# Exploring an antibody interface with a KEOPS Pcc1-like subunit

The target is the KEOPS complex Pcc1-like subunit from Acidianus: MKANIKIVADSYYAKEIVESMKIDNVDIPKGMDIKMSYTKNQIIVELSIEVTSSKSILTLRNTADEILEQITLLNNLLQKKDR

The starting binder is an antibody Fv: VH: EVKLEESGGGLVQPGGSMKLSCAASGFRVRVFKMDWVRQSPEKGLEWVAEIGKFSQNGAIHYAESVKGRFTVSRDDSKSSVYLQMNSLRAEDTGIYYCSGILRMYWGQGTLVTVSA VL: QVVLTQSPGIMSASPGEKVTITCSASSSSEGFYWFQQKPGTSPKLWIYSTSNLASGVPARFRGSGSGTSYSLTISRMEAEDAATYYCQQKYKGLRTFGGGTKLEIK

Predicted structure:
Amino acid sequence: MKANIKIVADSYYAKEIVESMKIDNVDIPKGMDIKMSYTKNQIIVELSIEVTSSKSILTLRNTADEILEQITLLNNLLQKKDR
Amino acid sequence: EVKLEESGGGLVQPGGSMKLSCAASGFRVRVFKMDWVRQSPEKGLEWVAEIGKFSQNGAIHYAESVKGRFTVSRDDSKSSVYLQMNSLRAEDTGIYYCSGILRMYWGQGTLVTVSA
Amino acid sequence: QVVLTQSPGIMSASPGEKVTITCSASSSSEGFYWFQQKPGTSPKLWIYSTSNLASGVPARFRGSGSGTSYSLTISRMEAEDAATYYCQQKYKGLRTFGGGTKLEIK
């Protein structure tokens, strides 16, 4: 049984953020899959985990929250540099 | 504003110990991988260690040249990363940088001199 | 452990010249990067994922390569491009740098 979260975040820097984050996400929690993609102005992250215990759901939520925090920071930093 | 600041460097004799600190502001160290990188005139840049994000159980990797002698750690409540260096050798001399946020941000470096 | 050999160790180029710096790896890697460093400053991420320019890097820079052979190219040398360039690879959580290429302006 799998649990899923999909994140869609608006960003003018979607390509740059996704490409840089993809390279650093090689140490993925066991049983989890993370897919990152982008459109012109949106970041799309699809997380799934094989549910083997209640810890699986907590792992999924914590990873999603972490990714959101990363996206938010990177977007803000790239906006500052662009000025 | 994102800032990384290393401290704790100085002069130490071979075989001695030293602990470096990396204070981060403007972001939480638990959400990004953090690295230690050193630099010397003889070797240029040399990656030393990495500590992973909290969601990845803080997975730690060391360069072979420091394995067993150096320990990296993180204190998320203090937004800091540490490098404990034991059994120091002359070849450990250099400027030690911490870096994070996908290696986009680096501190100013702290000098470690291992000399008799 | 993957060994990176940069070539040349030092070179000079006149303004407007095409510059190519190479980096040869002892085995294939999972990621490949270039860093720029000027004297008295910390390294800067310059190119990531082989060919992607970091934020703020001029479009005259290009990264390329695959397998064990990688290069950084400047289409037209500018005075501000004088610096030391380091390649870096990542494999199974371990990272190694090349020995660096010092690029000088004539």

The target site is mostly helical, with acidic residues such as D24, E66 and E69 alongside hydrophobic I23, L73, L74 and L77. Binder residues are marked heavy or light, and unmarked residues are the target's. Numbering is sequential along each chain.

All structures and outcomes are computed, and none has been confirmed by experiment. Each mutant is compared with the working design, the best so far.

## Heavy K33P/F54P/N57G, light F32V

Heavy K33 in CDR-H1 lies against D24 and pairs with D27. Heavy F54 grazes E66, and the other two lack steady contacts. Do these mutations improve or worsen binding?

Result: Neither; the prediction is neutral. The D27 salt bridge goes, but so does a close approach between like-charged heavy E50 and D27, which may compensate.

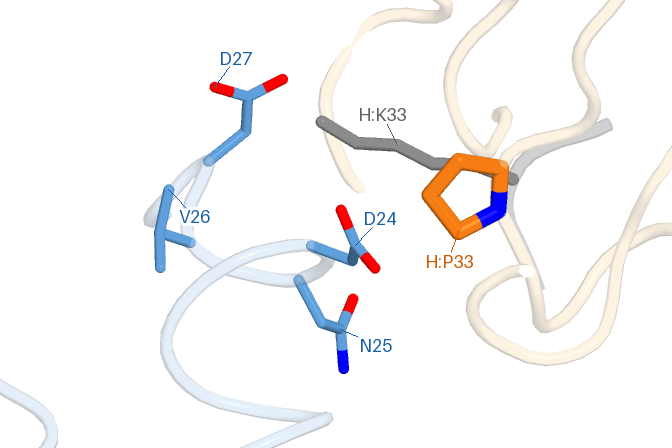
Heavy K33P near D24 and D27, with the old side chain gray, the new one orange and target residues blue. The close-ups each come from a single predicted structure, whose polar contacts are dashed; the description keeps to bonds found in a majority of the models.

## Heavy I101V/M104R, light F32V/N52S

In CDR-H3, heavy I101 rests on L73 and L77, while heavy M104 skims L74 and K81. Light N52 brushes E19. Is this mutant a weaker binder?

Result: No, predicted binding is about unchanged. The arginine forms a salt bridge with E16 and a hydrogen bond with S20, perhaps offsetting the smaller valine's looser packing.

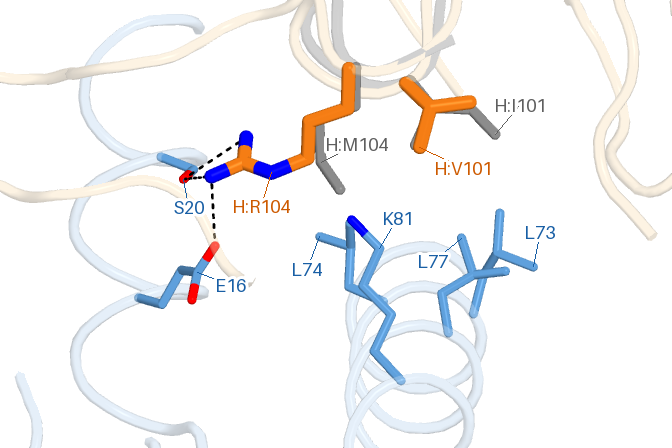
Heavy I101V/M104R with E16, S20, L73, L74 and L77.

## Heavy R28H/E50K

Heavy R28 in CDR-H1 forms a salt bridge with E69, and heavy E50 in CDR-H2 sits near D27. Does replacing both improve binding?

Result: No, predicted binding is worse. Histidine hydrogen-bonds to E69, lysine finds no steady partner, and heavy I101 loses its L77 packing. Mostly uncharged histidine is probably a poor substitute beside glutamate.

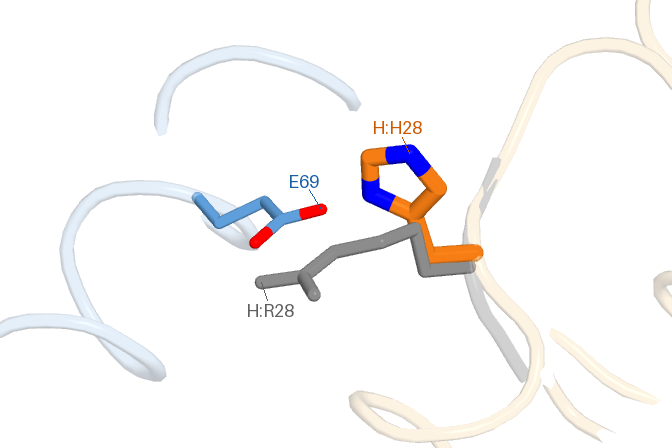
Heavy R28H beside E69.

## Heavy Y105F, light K90L

Heavy Y105 in CDR-H3 covers L77, while light K90 in CDR-L3 just reaches I23, D24 and V26. Does binding get worse or better?

Result: Most likely neither, as modelled. Phenylalanine keeps the L77 contact, suggesting the hydroxyl is dispensable. Leucine settles against V26, while heavy I101 slips from L77.

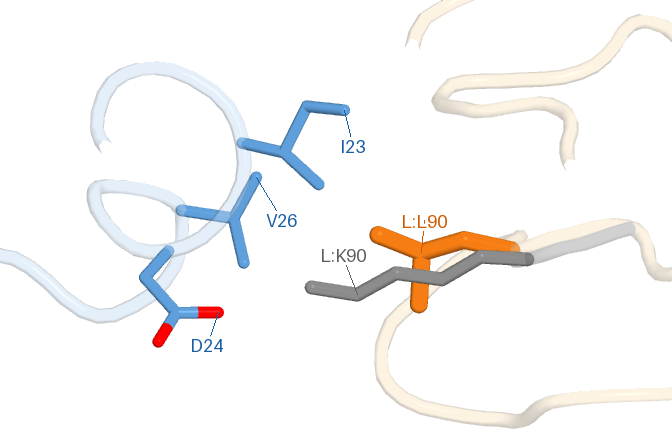
Light K90L with I23, D24 and V26.

## Heavy R28T, light E30G

Heavy R28 pairs with E69, whereas light E30 in CDR-L1 has no stable partner on the target. Do smaller residues improve or worsen binding?

Result: They worsen predicted binding greatly. Threonine hardly reaches E69. Heavy R30 takes over the salt bridge but apparently cannot compensate, though the contacts do not explain so large a drop.

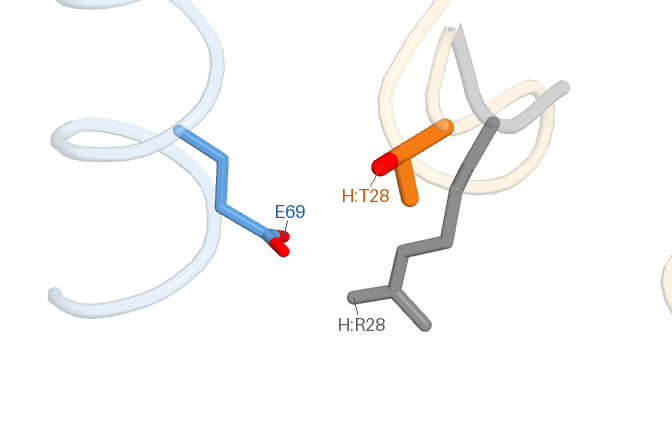
Heavy R28T beside E69.

## Heavy M104R, light E30K

Heavy M104 only grazes L74 and K81, and light E30 makes no lasting contact. Do two positive side chains weaken binding?

Result: No, computed binding holds level. Arginine again bonds to E16 and S20, while lysine stays unengaged. The cost of stripping water from charged groups may cancel the new bonds.

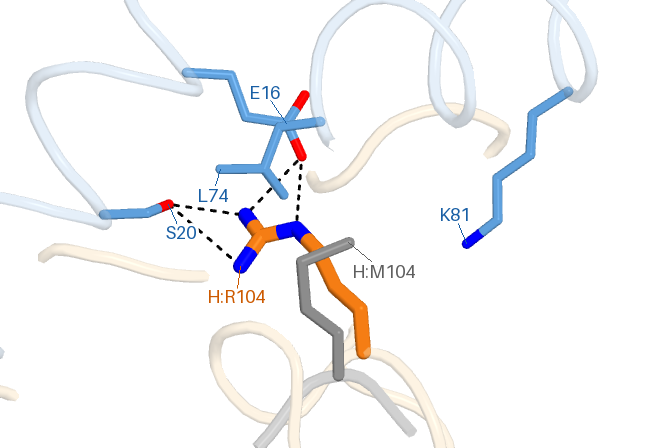
Heavy M104R with E16, S20, L74 and K81.

## Heavy L102W/Y105I, light Y48W/K90R

Heavy L102 in CDR-H3 nestles among S20, M21, D24 and L74, and heavy Y105 covers L77. Light Y48, in the framework, meets E19 and S20; light K90 makes only glancing contacts. Does this mutant bind better?

Result: No, it is predicted to bind worse. Heavy W102 adds hydrogen bonds and Q70 packing, and light R90 meets V26. However, heavy I105 leaves L77 and light W48 trades S20 for E16, which may outweigh those additions.

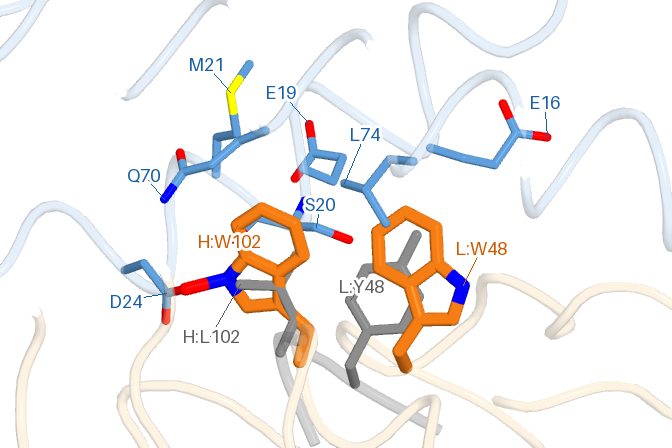
Heavy L102W and light Y48W with E16, E19, S20, D24 and L74.

## Heavy F32S/K53N/L102V/R103H

Heavy F32 lies on Q70 and L73, and heavy L102 spans S20, M21, D24 and L74. Heavy K53 pairs with E66, and heavy R103 with D24. Does binding get worse or better?

Result: Far worse, by prediction. Both salt bridges vanish, serine only brushes Q70, and valine retains just L74. Losing packing and charge pairing together probably explains it, though no single mutation can be blamed.

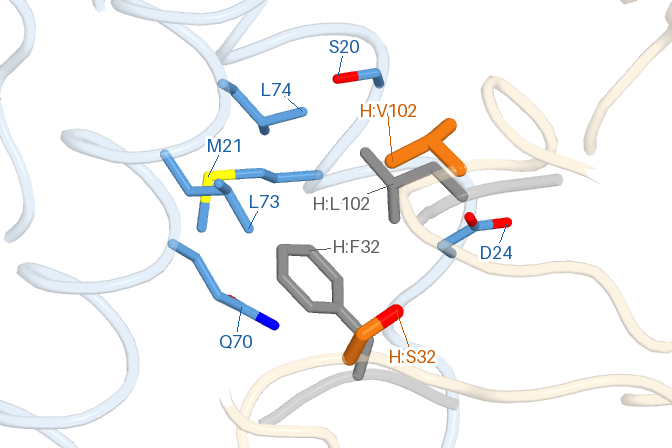
Heavy F32S/L102V with S20, M21, D24, Q70, L73 and L74.

## Heavy K33P/F54Q, light G31Y/F32V

Heavy K33 contacts D24 and D27, and heavy F54 skims E66. Neither light residue, both in CDR-L1, steadily touches the target. Do these mutations improve or worsen binding?

Result: They improve predicted binding, and this becomes the working design. Light Y31 packs against I23, proline rests on D24, and heavy H61 hydrogen-bonds to D27. Heavy K33P and light F32V also appeared in a neutral mutant, so the tyrosine is a plausible contributor, though it is not isolated.

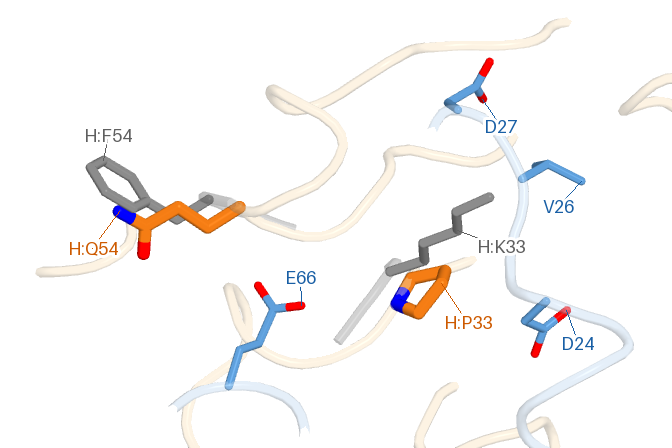
Heavy K33P/F54Q with D24, V26, D27 and E66.

## Heavy S55N, light Y31W

Heavy S55 in CDR-H2 touches T63 and hydrogen-bonds to E66 through both backbone and side chain. Light Y31 covers I23. Do larger residues weaken binding?

Result: Yes, predicted binding is weaker. Tryptophan keeps I23, but the asparagine side chain bonds to T63 instead of E66. Hydrogen bonds to Q70, D24 and D27 also disappear, suggesting a disturbed CDR-H2 loop.

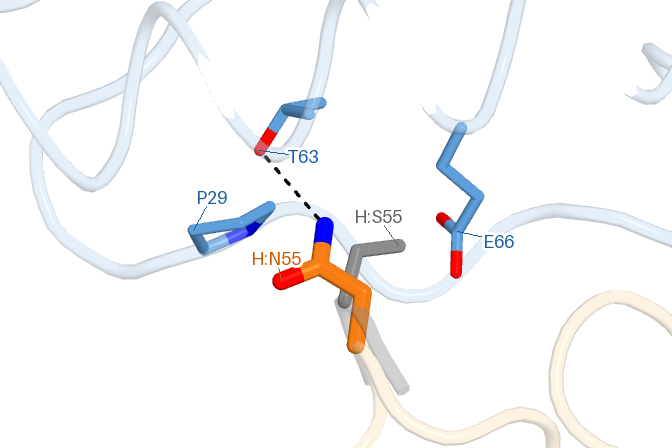
Heavy S55N with P29, T63 and E66.

## Heavy R28S/M104R

Heavy R28 pairs with E69, and heavy M104 now rests against L74 and L78. Does this pair of mutations improve binding?

Result: No, modelled binding gets worse. Serine hydrogen-bonds to E69, and arginine turns to E16 and S20. Heavy M104R was tolerated in earlier mutants, making the lost E69 salt bridge the likelier cause, although methionine now has more packing to lose.

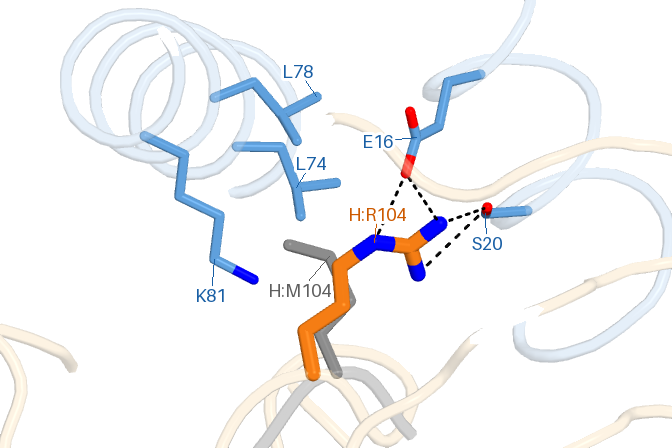
Heavy M104R with E16, S20, L74 and L78.

## Heavy Y105F, light Y33L

Heavy Y105 sits on L77, and light Y33 in CDR-L1 on I23. Is binding worse or better without these tyrosines?

Result: Most likely neither, by prediction. Phenylalanine preserves the L77 contact. Leucine scarcely reaches I23, but light Y48 now packs there and may compensate.

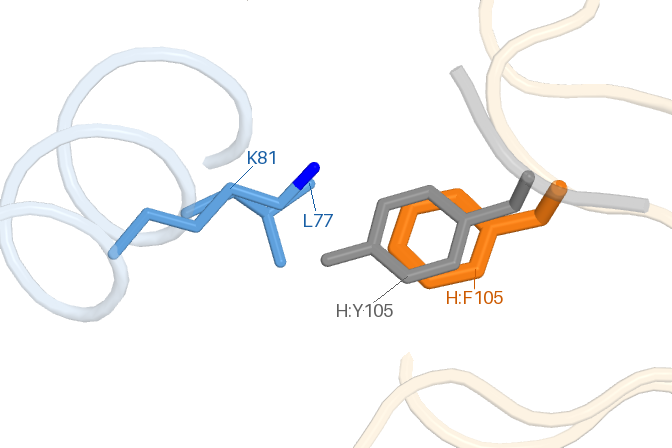
Heavy Y105F with L77 and K81.

## Light N52I/K90R

Light N52 in CDR-L2 now hydrogen-bonds to K15, and light K90 forms a salt bridge with D24. Do the replacements improve or worsen binding?

Result: They improve predicted binding, and both join the working design. Isoleucine lies along K15 and E19, while arginine rests on V26. Charged side chains have nonpolar stems, and covering them may be worth more than the polar bonds given up.

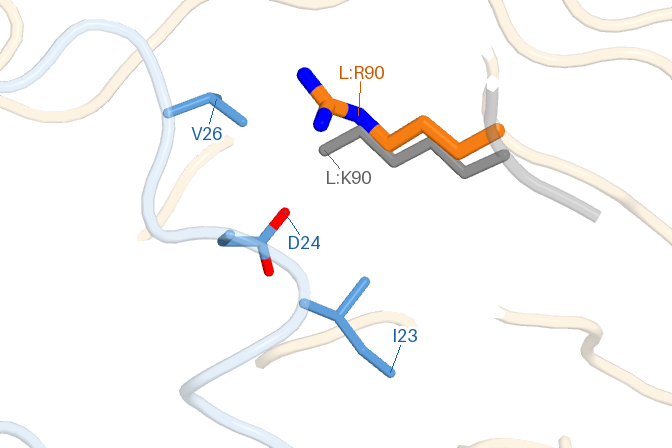
Light K90R with I23, D24 and V26.

## Heavy R28Y, light Y31F

Heavy R28 still pairs with E69, and light Y31 covers I23. Is this mutant a weaker binder?

Result: Yes, it is expected to be weaker. Phenylalanine retains I23, but heavy Y28 has no steady contact. Heavy R30 again picks up E69 without rescuing the design, suggesting that the position of the charge matters.

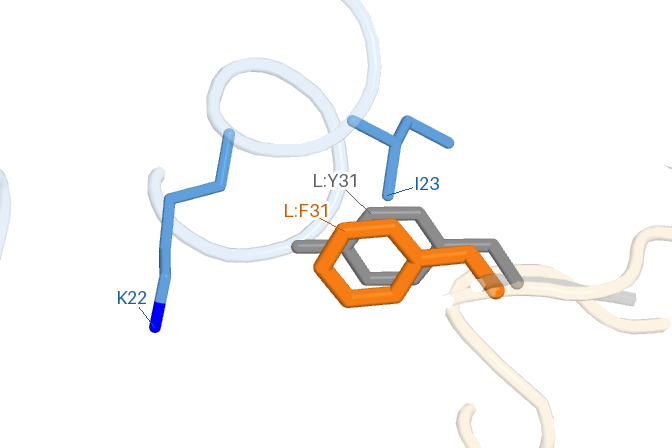
Light Y31F with K22 and I23.

## Heavy L102F, light S55V

Heavy L102 sits among S20, M21, D24 and L74, while light S55 in CDR-L2 touches K81. Do these mutations improve binding?

Result: Yes, predicted binding improves, and the working design takes both. Phenylalanine keeps leucine's partners and adds Q70, while valine reaches Y13, L78, K81 and D82. Fuller packing at either position, or both, is the likely reason.

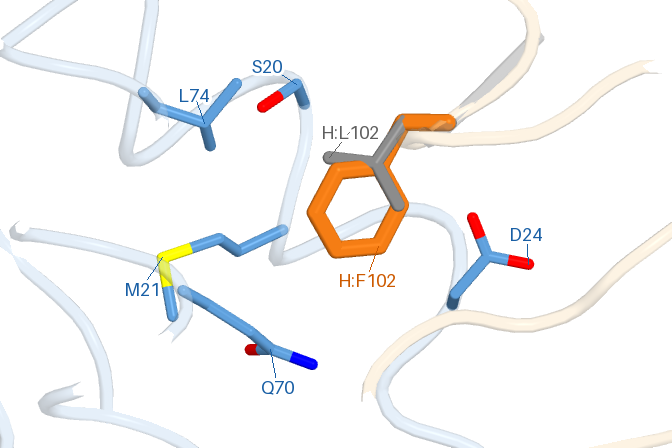
Heavy L102F with S20, M21, D24, Q70 and L74.

## Heavy F27L/S55Y/R103S, light R90Y

Heavy F27 in CDR-H1 covers L73, heavy S55 bonds to E66, heavy R103 pairs with D24, and light R90 meets V26. Does binding get worse or better?

Result: Worse, most likely, as computed. Both tyrosines find new packing and hydrogen bonds, but leucine loosens from L73, serine leaves D24, and heavy K53 switches from E66 to D24. The added contacts apparently cannot repay that disruption.

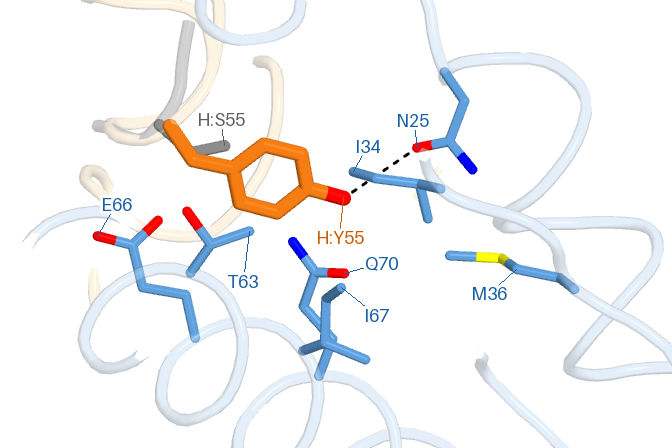
Heavy S55Y with N25, I34, T63, E66 and I67.

## Heavy F32H, light Y48T

Heavy F32 rests on Q70 and L73. Light Y48 spreads across E16, E19, S20 and I23, hydrogen-bonding to the E16 backbone. Do these mutations improve or worsen binding?

Result: They worsen predicted binding. Histidine keeps both partners, while threonine only grazes S20 and I23. Losing the broad tyrosine contact is the likelier cause, though a polar ring beside L73 may also hurt.

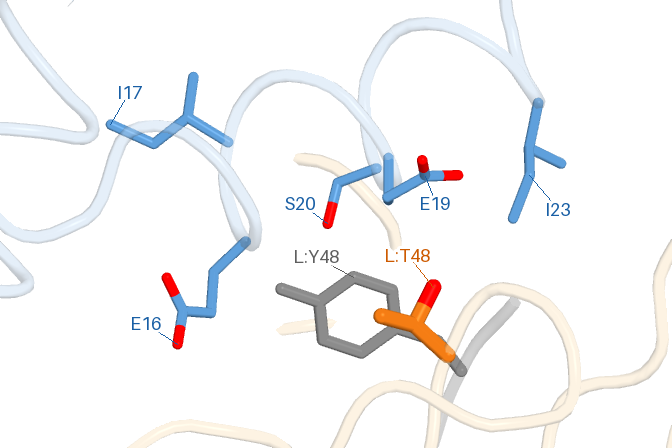
Light Y48T with E16, E19, S20 and I23.

## Heavy P33I/E50F

Heavy P33 touches D24, and heavy E50 now places its negative charge near that same aspartate. Does this mutant bind more weakly?

Result: No, predicted binding is about the same, and the working design stays. Isoleucine keeps D24, while phenylalanine skims V26 and D27. The repulsion removed may have been minor.

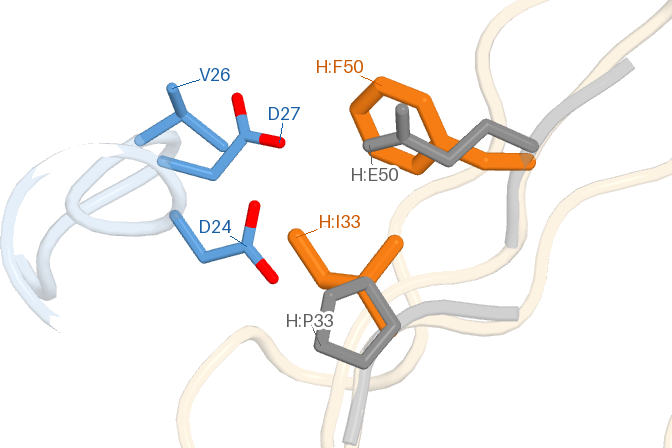
Heavy P33I/E50F with D24, V26 and D27.

## The final design

The best design carries heavy K33P/F54Q/L102F and light G31Y/F32V/N52I/S55V/K90R. It is predicted to bind far better than the start, with a confidently modelled interface.

Its sequence is: VH: EVKLEESGGGLVQPGGSMKLSCAASGFRVRVFPMDWVRQSPEKGLEWVAEIGKQSQNGAIHYAESVKGRFTVSRDDSKSSVYLQMNSLRAEDTGIYYCSGIFRMYWGQGTLVTVSA VL: QVVLTQSPGIMSASPGEKVTITCSASSSSEYVYWFQQKPGTSPKLWIYSTSILAVGVPARFRGSGSGTSYSLTISRMEAEDAATYYCQQRYKGLRTFGGGTKLEIK

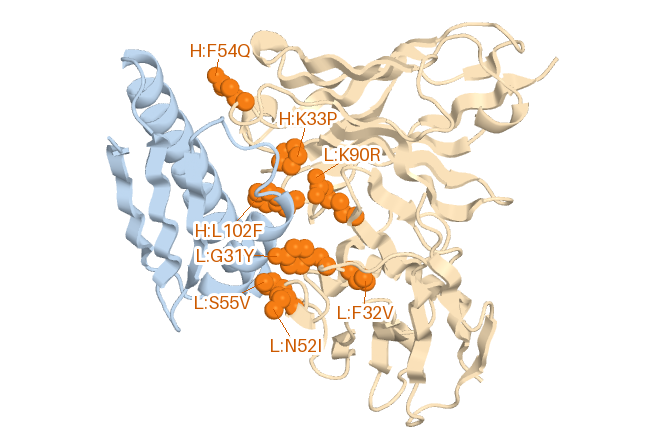
The final complex, with the target pale blue, the binder pale orange and the changed side chains as orange spheres.

## What does this target want from a binder?

The predictions favor well-placed positive charges facing its acids: heavy R28 at E69, heavy K53 at E66, and heavy R103 with light R95 at D24. Every mutant replacing heavy R28 or heavy R103 fares worse, although each carries other mutations too. An extra salt bridge to E16 brings no evident gain.

They also favor broad packing, with aromatic rings at heavy 27 and 32 for L73, heavy 105 for L77, and light 31 and 48 around I23. Phenylalanine at heavy 102 spans the M21 and L74 surfaces, and branched hydrophobic residues at light 52 and 55 extend the rim. Heavy 55 seems best kept as a small serine bonding to E66.

The predictions argue against shrinking the central packing residues, or giving up established salt bridges for bulk, since more contacts alone do not ensure a better design.